The target is a carrier domain-containing protein from Micromonosporaceae.

Target sequence: MNTVDATRANAESSLEQLVREIGRIPATDTTFGPHSELFDSGYIDSLGIVALTTYIEQQFGVAFTEEQLFDPRFVTVAGIAQIVATGAPSGPHRNRRE

Starting minibinder: SKIKEVKSVDEIADKIIKSYGKGISKEEVYEELKKLLIKILKRYLGYSEEEAEKIAEGMEKLSLRTIRYVIVLLVARAN

The predicted pose of the binder on its target:
Amino acid sequence: MNTVDATRANAESSLEQLVREIGRIPATDTTFGPHSELFDSGYIDSLGIVALTTYIEQQFGVAFTEEQLFDPRFVTVAGIAQIVATGAPSGPHRNRRE
Amino acid sequence: SKIKEVKSVDEIADKIIKSYGKGISKEEVYEELKKLLIKILKRYLGYSEEEAEKIAEGMEKLSLRTIRYVIVLLVARAN
Repeated sequence: MNTVDATRANAESSLEQLVREIGRIPATDTTFGPHSELFDSGYIDSLGIVALTTYIEQQFGVAFTEEQLFDPRFVTVAGIAQIVATGAPSGPHRNRRE
Repeated sequence: SKIKEVKSVDEIADKIIKSYGKGISKEEVYEELKKLLIKILKRYLGYSEEEAEKIAEGMEKLSLRTIRYVIVLLVARAN
């Protein structure tokens, strides 16, 4: 059921783990979470951002458009996960991950 | 190499942003970043001036640091 919800939840979990790893954010840091600002906070640098987006595109089979990079949601783990999930096909696609 | 290009563009954007603390207005910094973004869209992604200007309008609700990272991502993703 919820292929979009499952994709979003998987993306959110994977992205949070990766951001914590790249930014050296300890597991005990409870101030970082899925709604934390990624860019203004300084958690990750420009190369980290490139690594993050490369991982997302490879893992989830997506290619972010310029419009998606400018999407206001493209600044938090939760927002990026939502963009990934809503970029999933809504109709006749045959390559959905089940 | 692509890494050298990414770091070079990132340094240019950082210099533009840091000029804000040197008597340059935030609006002037925004306009310089917009000019940089338009150059990147044309040079690396092949857009016309008019196309690049339209895409660059998407900057208007983003913070200066977010704009910097978008510029870096566009360079990194270009062929």

All structures and outcomes described here were computed, not measured.

## Variant 1: D10R, Y47K, Y69F

Given D10R, Y47K and Y69F, the binder was predicted to bind far worse than the starting design. Its Asp10 had hydrogen-bonded to target Ser46, its Tyr47 had grazed target Glu66, and its Tyr69 had rested against target Phe39, Ser46 and Ile49. The variant could not be placed reliably, so its contacts were unknown and no single swap could be blamed.

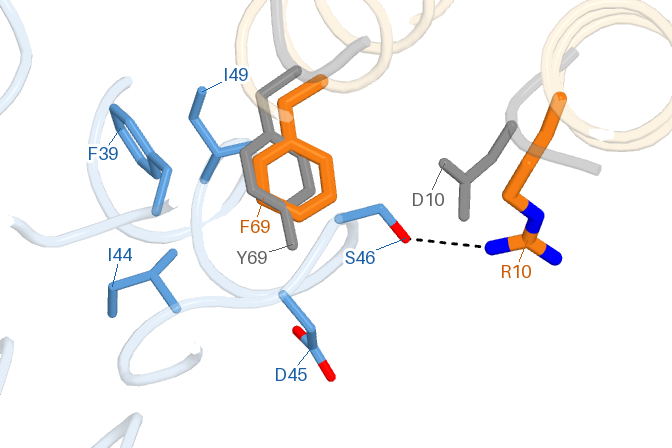
Y69F and D10R near target Phe39, Ser46 and Ile49, with old side chains gray, new ones orange and target residues blue. Dashes in these pictures mark polar contacts in a single prediction; a bond that most other predictions lack is treated as absent in the text.

## Variant 2: I55V, Y69Q

For this binder, I55V with Y69Q hindered predicted binding. Valine shortened the side chain that had met target Phe70, and glutamine removed the ring beside target Phe39 and Ile49. Less nonpolar contact was a plausible cause, but the modelled placement was too uncertain to confirm it.

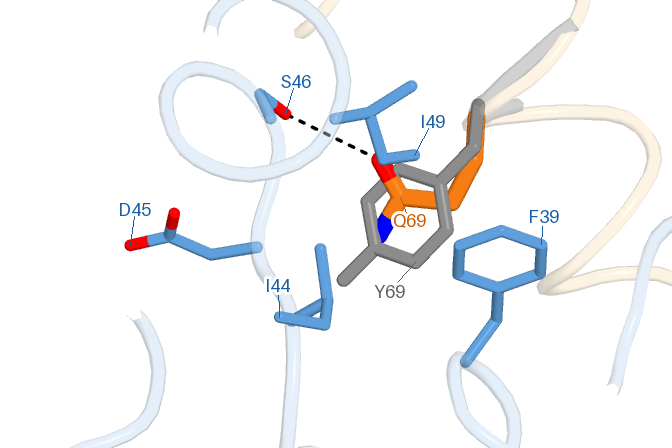
Y69Q beside target Phe39, Ser46 and Ile49.

## Variant 3: M59R

When M59R went into the binder's third helix, predicted affinity fell. Met59 had brushed target Phe70. A charged side chain may have suited that nonpolar spot poorly, though the variant gave no dependable complex to inspect. The starting design remained the best so far.

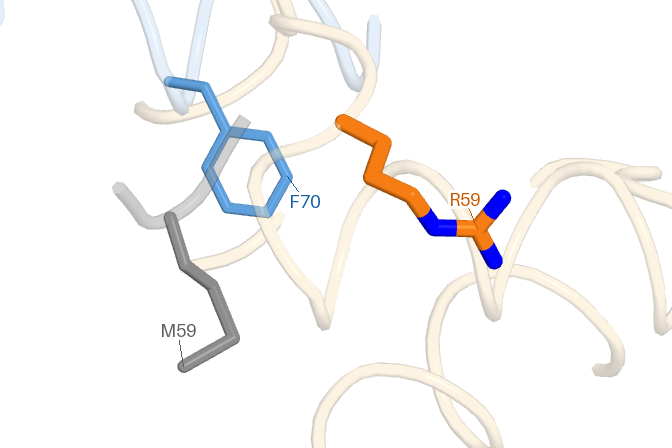
M59R near target Phe70, with the variant laid onto the earlier design's pose.

## Variant 4: L37A

The L37A variant bound more strongly in the prediction than the starting design. Leu37, in the binder's second helix, had pressed against target Phe70, which alanine only skimmed. Meanwhile binder Leu41 gained contact with target Glu66, and binder Ile55 with target Glu66 and Glu67. Removing bulk may have let the neighbouring helices settle closer to the target. L37A was carried forward.

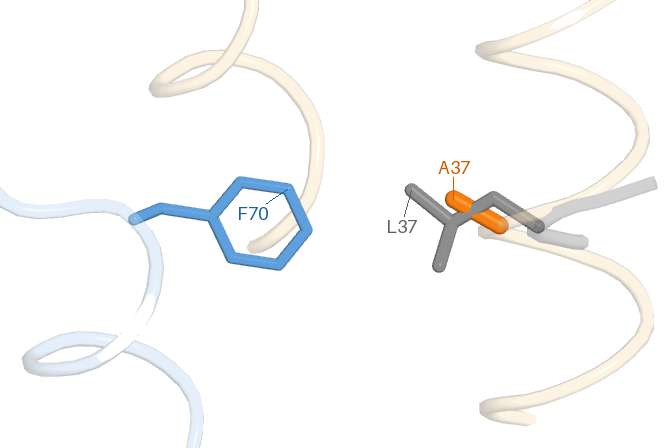
L37A next to target Phe70.

## Variant 5: T66I, L73F

The modelled interaction with T66I and L73F lost a great deal of strength against the best design so far. In the binder's fourth helix, Thr66 had lain against target Phe39, and Leu73 among target Ile49, Val50, Thr53 and Leu69. Both swaps added bulk and may have crowded the interface, but no trustworthy binding arrangement emerged to show this.

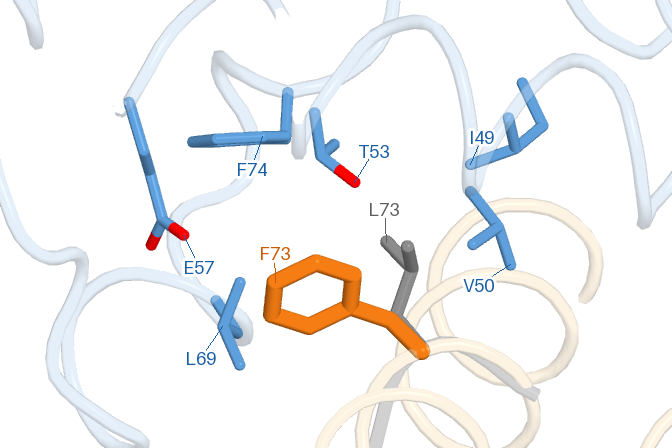
L73F among target Ile49, Val50, Thr53 and Leu69.

## Variant 6: R77Y

With R77Y, the binder was expected to bind far worse. Arg77, late in the fourth helix, had formed a salt bridge with target Glu57, hydrogen-bonded to the backbone of target Phe64 and touched target Leu69. Tyrosine lay against target Thr53 and Leu69 and made a backbone hydrogen bond to target Arg94. The rigid ring apparently compensated poorly for the lost polar contacts in this setting, although that did not prove a charge was required.

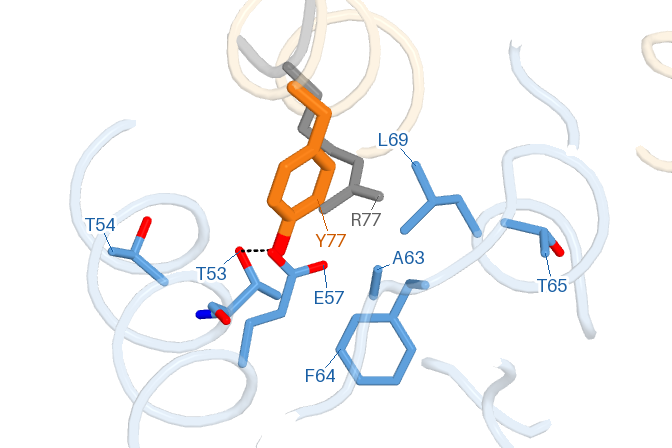
R77Y near target Thr53, Glu57, Phe64 and Leu69.

## Variant 7: L41K

L41K greatly hindered predicted binding. Leu41, in the binder's second helix, had leaned on target Glu66, and lysine kept that contact while adding a salt bridge. However, binder Leu45 lost touch with target Glu66, binder Ile55 with target Glu67, and binder Lys61 with target Pro72. The leucine probably supported the surrounding packing, which mattered more than a new charge pair.

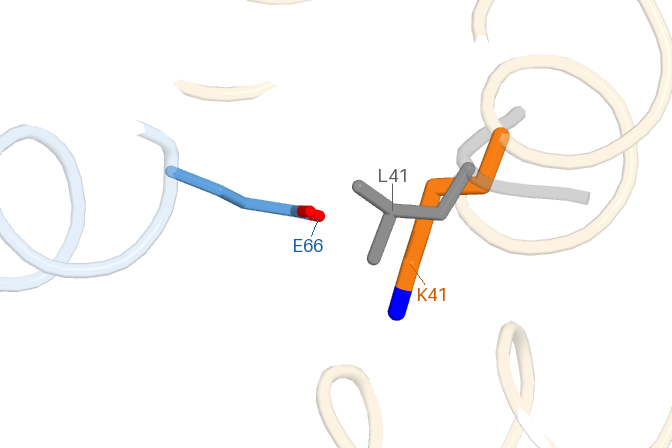
L41K beside target Glu66.

## Variant 8: V70I

Putting V70I into the fourth helix raised predicted affinity. Binder Val70 had sat against target Leu69 and Phe70. Isoleucine kept these contacts and also reached target Phe74. Its extra carbon seemed to fill nonpolar space while preserving valine's branching near the backbone. V70I joined L37A in the best design so far.

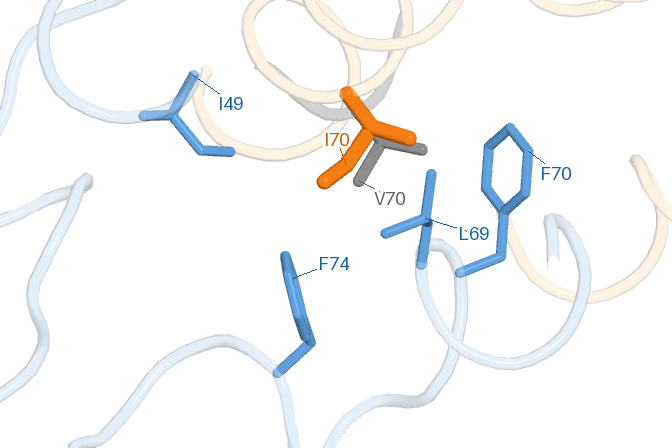
V70I among target Leu69, Phe70 and Phe74.

## Variant 9: M59S, L62Y, I70L

The variant carrying M59S, L62Y and I70L was computed to bind far less strongly than the best design so far. Binder Ser59 gave up methionine's contact with target Phe70, and binder Leu70 lost isoleucine's contact with target Leu69. In the binder's loop, Tyr62 kept leucine's contacts with target Phe70 and Pro72, reached target Val75, and hydrogen-bonded to the backbone of target Phe70 and Asp71. The thinner nonpolar packing may have outweighed those gains, but the swaps were not tested separately.

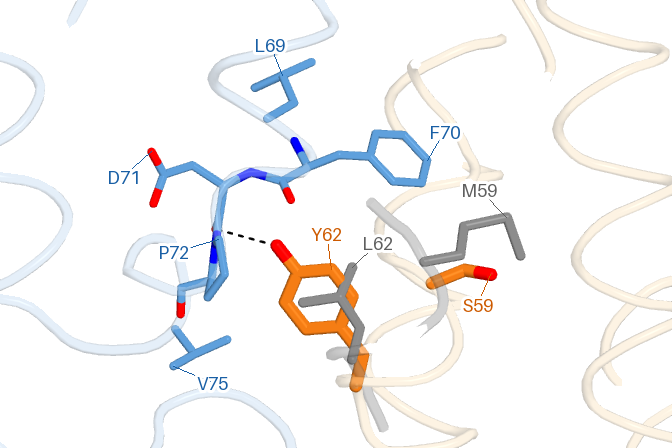
L62Y and M59S near target Phe70, Asp71, Pro72 and Val75.

## Variant 10: V6Y, K54N, L73I

With V6Y, K54N and L73I, the predicted interaction lost much of its strength. Binder Tyr6 just reached target Val50, where valine had made no lasting contact, and binder Asn54 lost lysine's faint contact with target Glu67. Binder Ile73 still met target Ile49 and Leu69 but no longer Val50 or Thr53. Isoleucine's shape may have fitted less well, though these combined changes did not establish a cause.

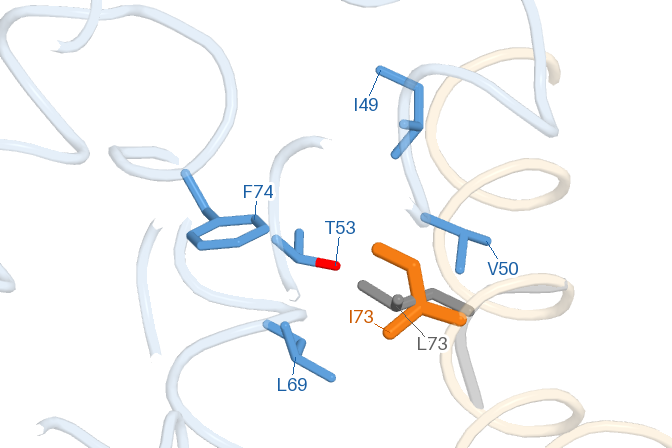
L73I near target Ile49, Val50, Thr53 and Leu69.

## Variant 11: Y47K, T66A

Given Y47K and T66A, the binder was predicted to bind far worse. Its loop residue Tyr47 had both rested on and hydrogen-bonded to target Glu66, whereas lysine offered only a salt bridge. Binder Ala66 still touched target Phe39. Elsewhere, binder Ile70 lost target Phe74, and binder Arg77 lost a salt bridge to target Glu66. Either swap could have disturbed the fit.

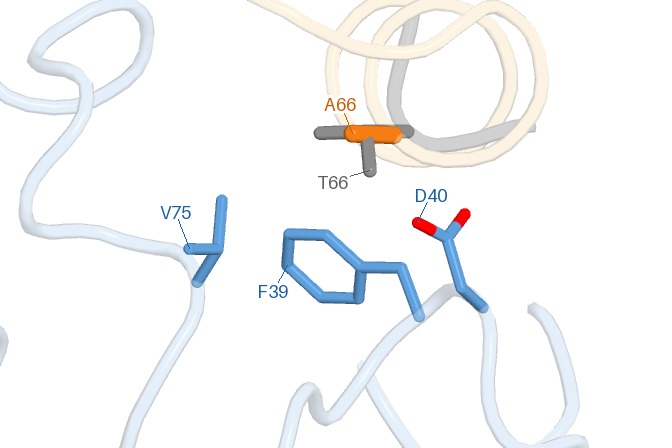
T66A near target Phe39, Asp40 and Val75.

## Variant 12: M59V, Y69H

Together, M59V and Y69H hindered predicted binding. Binder Val59 preserved methionine's contact with target Phe70. Binder Tyr69 had spanned target Phe39, Asp45, Ser46 and Ile49, while histidine kept Phe39 and Asp45, hydrogen-bonded to Ser46 and no longer reached Ile49. The smaller, more polar ring may have sacrificed useful nonpolar contact.

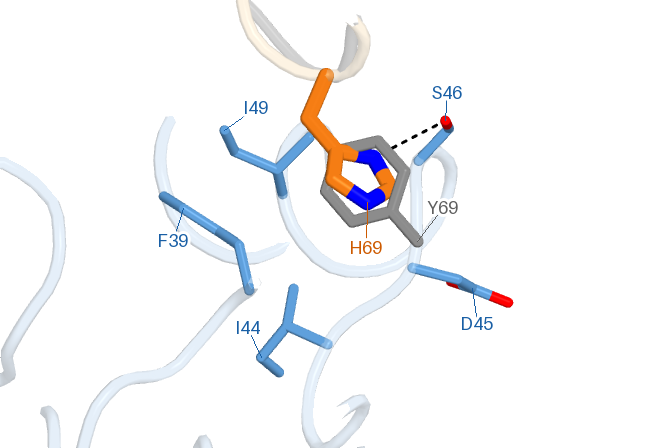
Y69H near target Phe39, Asp45, Ser46 and Ile49.

## Variant 13: Y69H

When Y69H went in alone, predicted affinity fell sharply. Histidine touched target Phe39, Asp45 and Ser46 and hydrogen-bonded to Ser46, but again missed Ile49. With these neighbours in the fourth helix, the hydrogen bond apparently did not repay the loss of tyrosine's reach. This swap was enough to account for the previous setback, although the contacts did not explain why adding M59V had softened it.

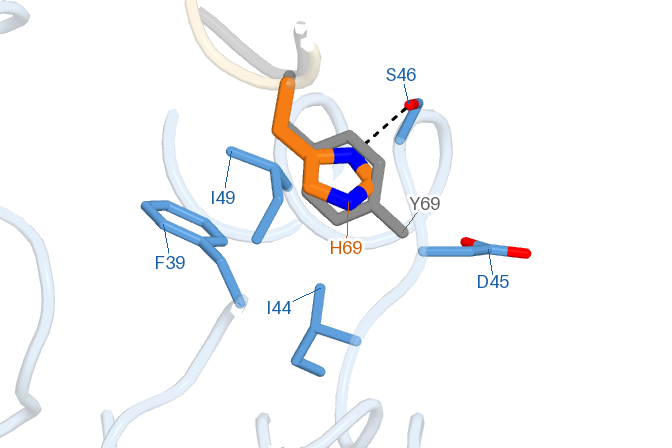
Y69H on its own beside target Phe39, Asp45, Ser46 and Ile49.

## Variant 14: T66A

The T66A variant bound far less strongly in the prediction than the best design so far. Alanine, like threonine, touched target Phe39, but binder Ile70 again lost target Phe74. Threonine may have helped position the fourth helix so that its next turn reached that ring. T66A alone could therefore account for the drop in variant 11. The best design so far still carried only L37A and V70I.

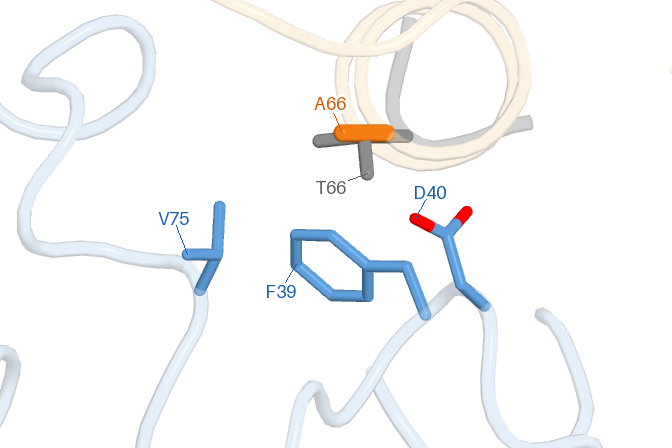
T66A on its own near target Phe39, Asp40 and Val75.

## Variant 15: D10E, L73A, R77L

The modelled interaction with D10E, L73A and R77L gained strength over the best design so far. At binder position 10, neither acid made lasting contact with the target. Binder Ala73 touched target Ser46 and Ile49, giving up leucine's contacts with Val50, Thr53 and Leu69. Binder Leu77 took over target Val50, abandoning arginine's salt bridges to target Glu57 and Glu66 and its hydrogen bond to the Phe64 backbone.

Binder Tyr69 also traded its packing against target Ser46 and Ile49 for a backbone hydrogen bond to Ser46, and binder Ile70 lost target Phe74. This suggested that the fourth helix had reseated, with a small residue allowing a close approach and leucine covering a nonpolar patch. No swap could be credited alone, and all three were carried forward.

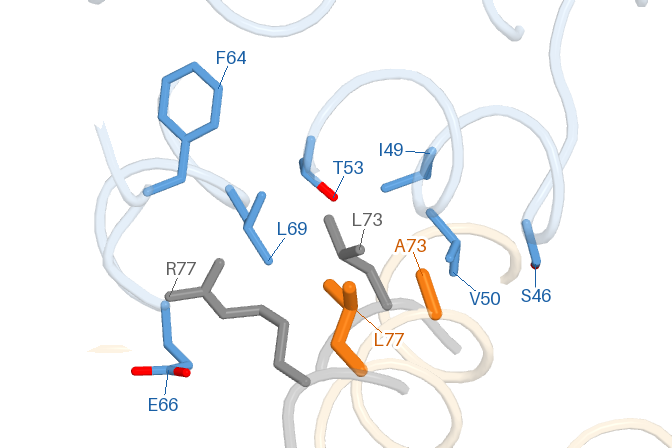
L73A and R77L near target Ser46, Ile49 and Val50.

## Variant 16: L45Y, Y69H

With L45Y and Y69H, the binder was expected to bind better. Binder Tyr45 lay against target Glu66, as leucine had. Binder His69 lost tyrosine's contact with target Phe39, but kept the contact with Asp45 and the backbone hydrogen bond to Ser46. It added hydrogen bonds to that serine's side chain and backbone, and binder Arg68 now bonded to the serine too.

Histidine had been unfavourable earlier, but by now Tyr69 no longer reached target Ile49, so replacing it may have cost less. L45Y could also have supplied the gain. Both swaps were kept.

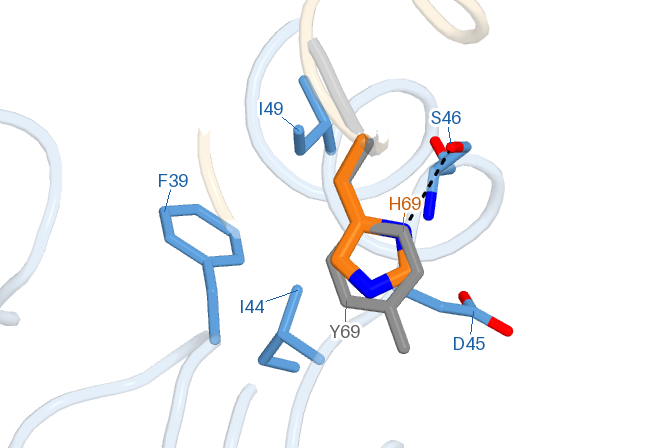
Y69H near target Phe39, Asp45 and Ser46.

## Variant 17: Y47R

Y47R was roughly neutral for predicted binding. Arginine replaced tyrosine's hydrogen bond and packing at target Glu66 with a salt bridge. Binder Leu74 gained contact with target Leu69, while binder Arg65 lost contact with target Asp40. These exchanges appeared to balance, and Tyr47 stayed.

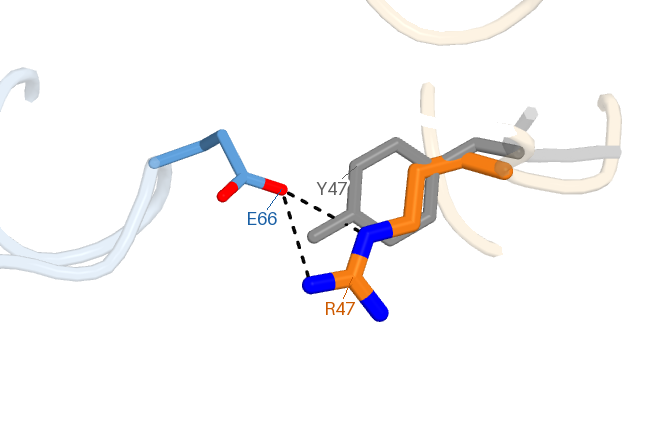
Y47R beside target Glu66.

## The resulting design

The best design overall was variant 16, carrying D10E, L37A, L45Y, Y69H, V70I, L73A and R77L. It was predicted to bind far better than the starting design, with a confidently modelled interface.

Final sequence: SKIKEVKSVEEIADKIIKSYGKGISKEEVYEELKKLAIKILKRYYGYSEEEAEKIAEGMEKLSLRTIRHIIVALVALAN

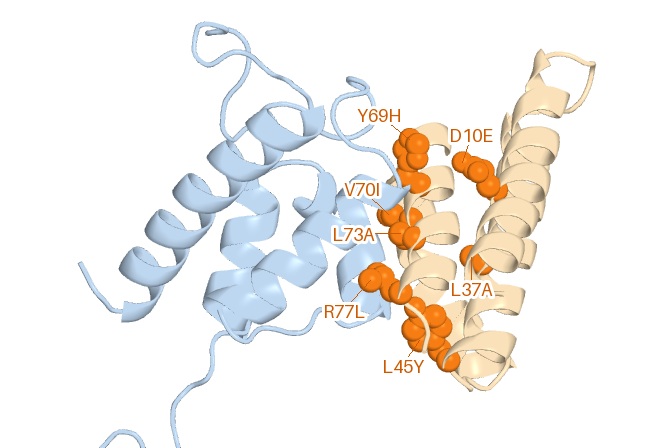
The whole final complex, with the target pale blue, the binder pale orange and side chains that differ from the start as orange spheres.

## What the predictions favored

The predictions favored nonpolar side chains around target Leu69 and Phe70. Binder Ile70 met both, and Ile55, Met59, Leu62 and Leu74 joined it around Phe70. Isoleucine did better than valine at binder position 70, and alanine better than leucine at 37. Along the fourth helix, the preferred arrangement put Thr66 against target Phe39, a small Ala73 against target Ser46 and Ile49, and Leu77 against target Val50. The last two were supported only as part of a combined change.

Hydrogen-bonding side chains served target Asp40, through binder Ser63, and target Ser46, through binder Arg68 and His69. That histidine was favored only alongside Tyr45 and after the changes at 10, 73 and 77. Target Glu66 was covered by binder Leu41, Tyr45 and Tyr47, and new salt bridges to it brought no predicted gain.

The single swaps to avoid, in the designs where they were tried, were lysine at binder position 41, arginine at 59, alanine at 66, tyrosine at 77, and histidine at 69 while Leu73 and Arg77 remained. Adding bulk at 66 and 73 together also fared poorly. Overall, the predictions favored a close fit between neighbouring side chains over added size or charge.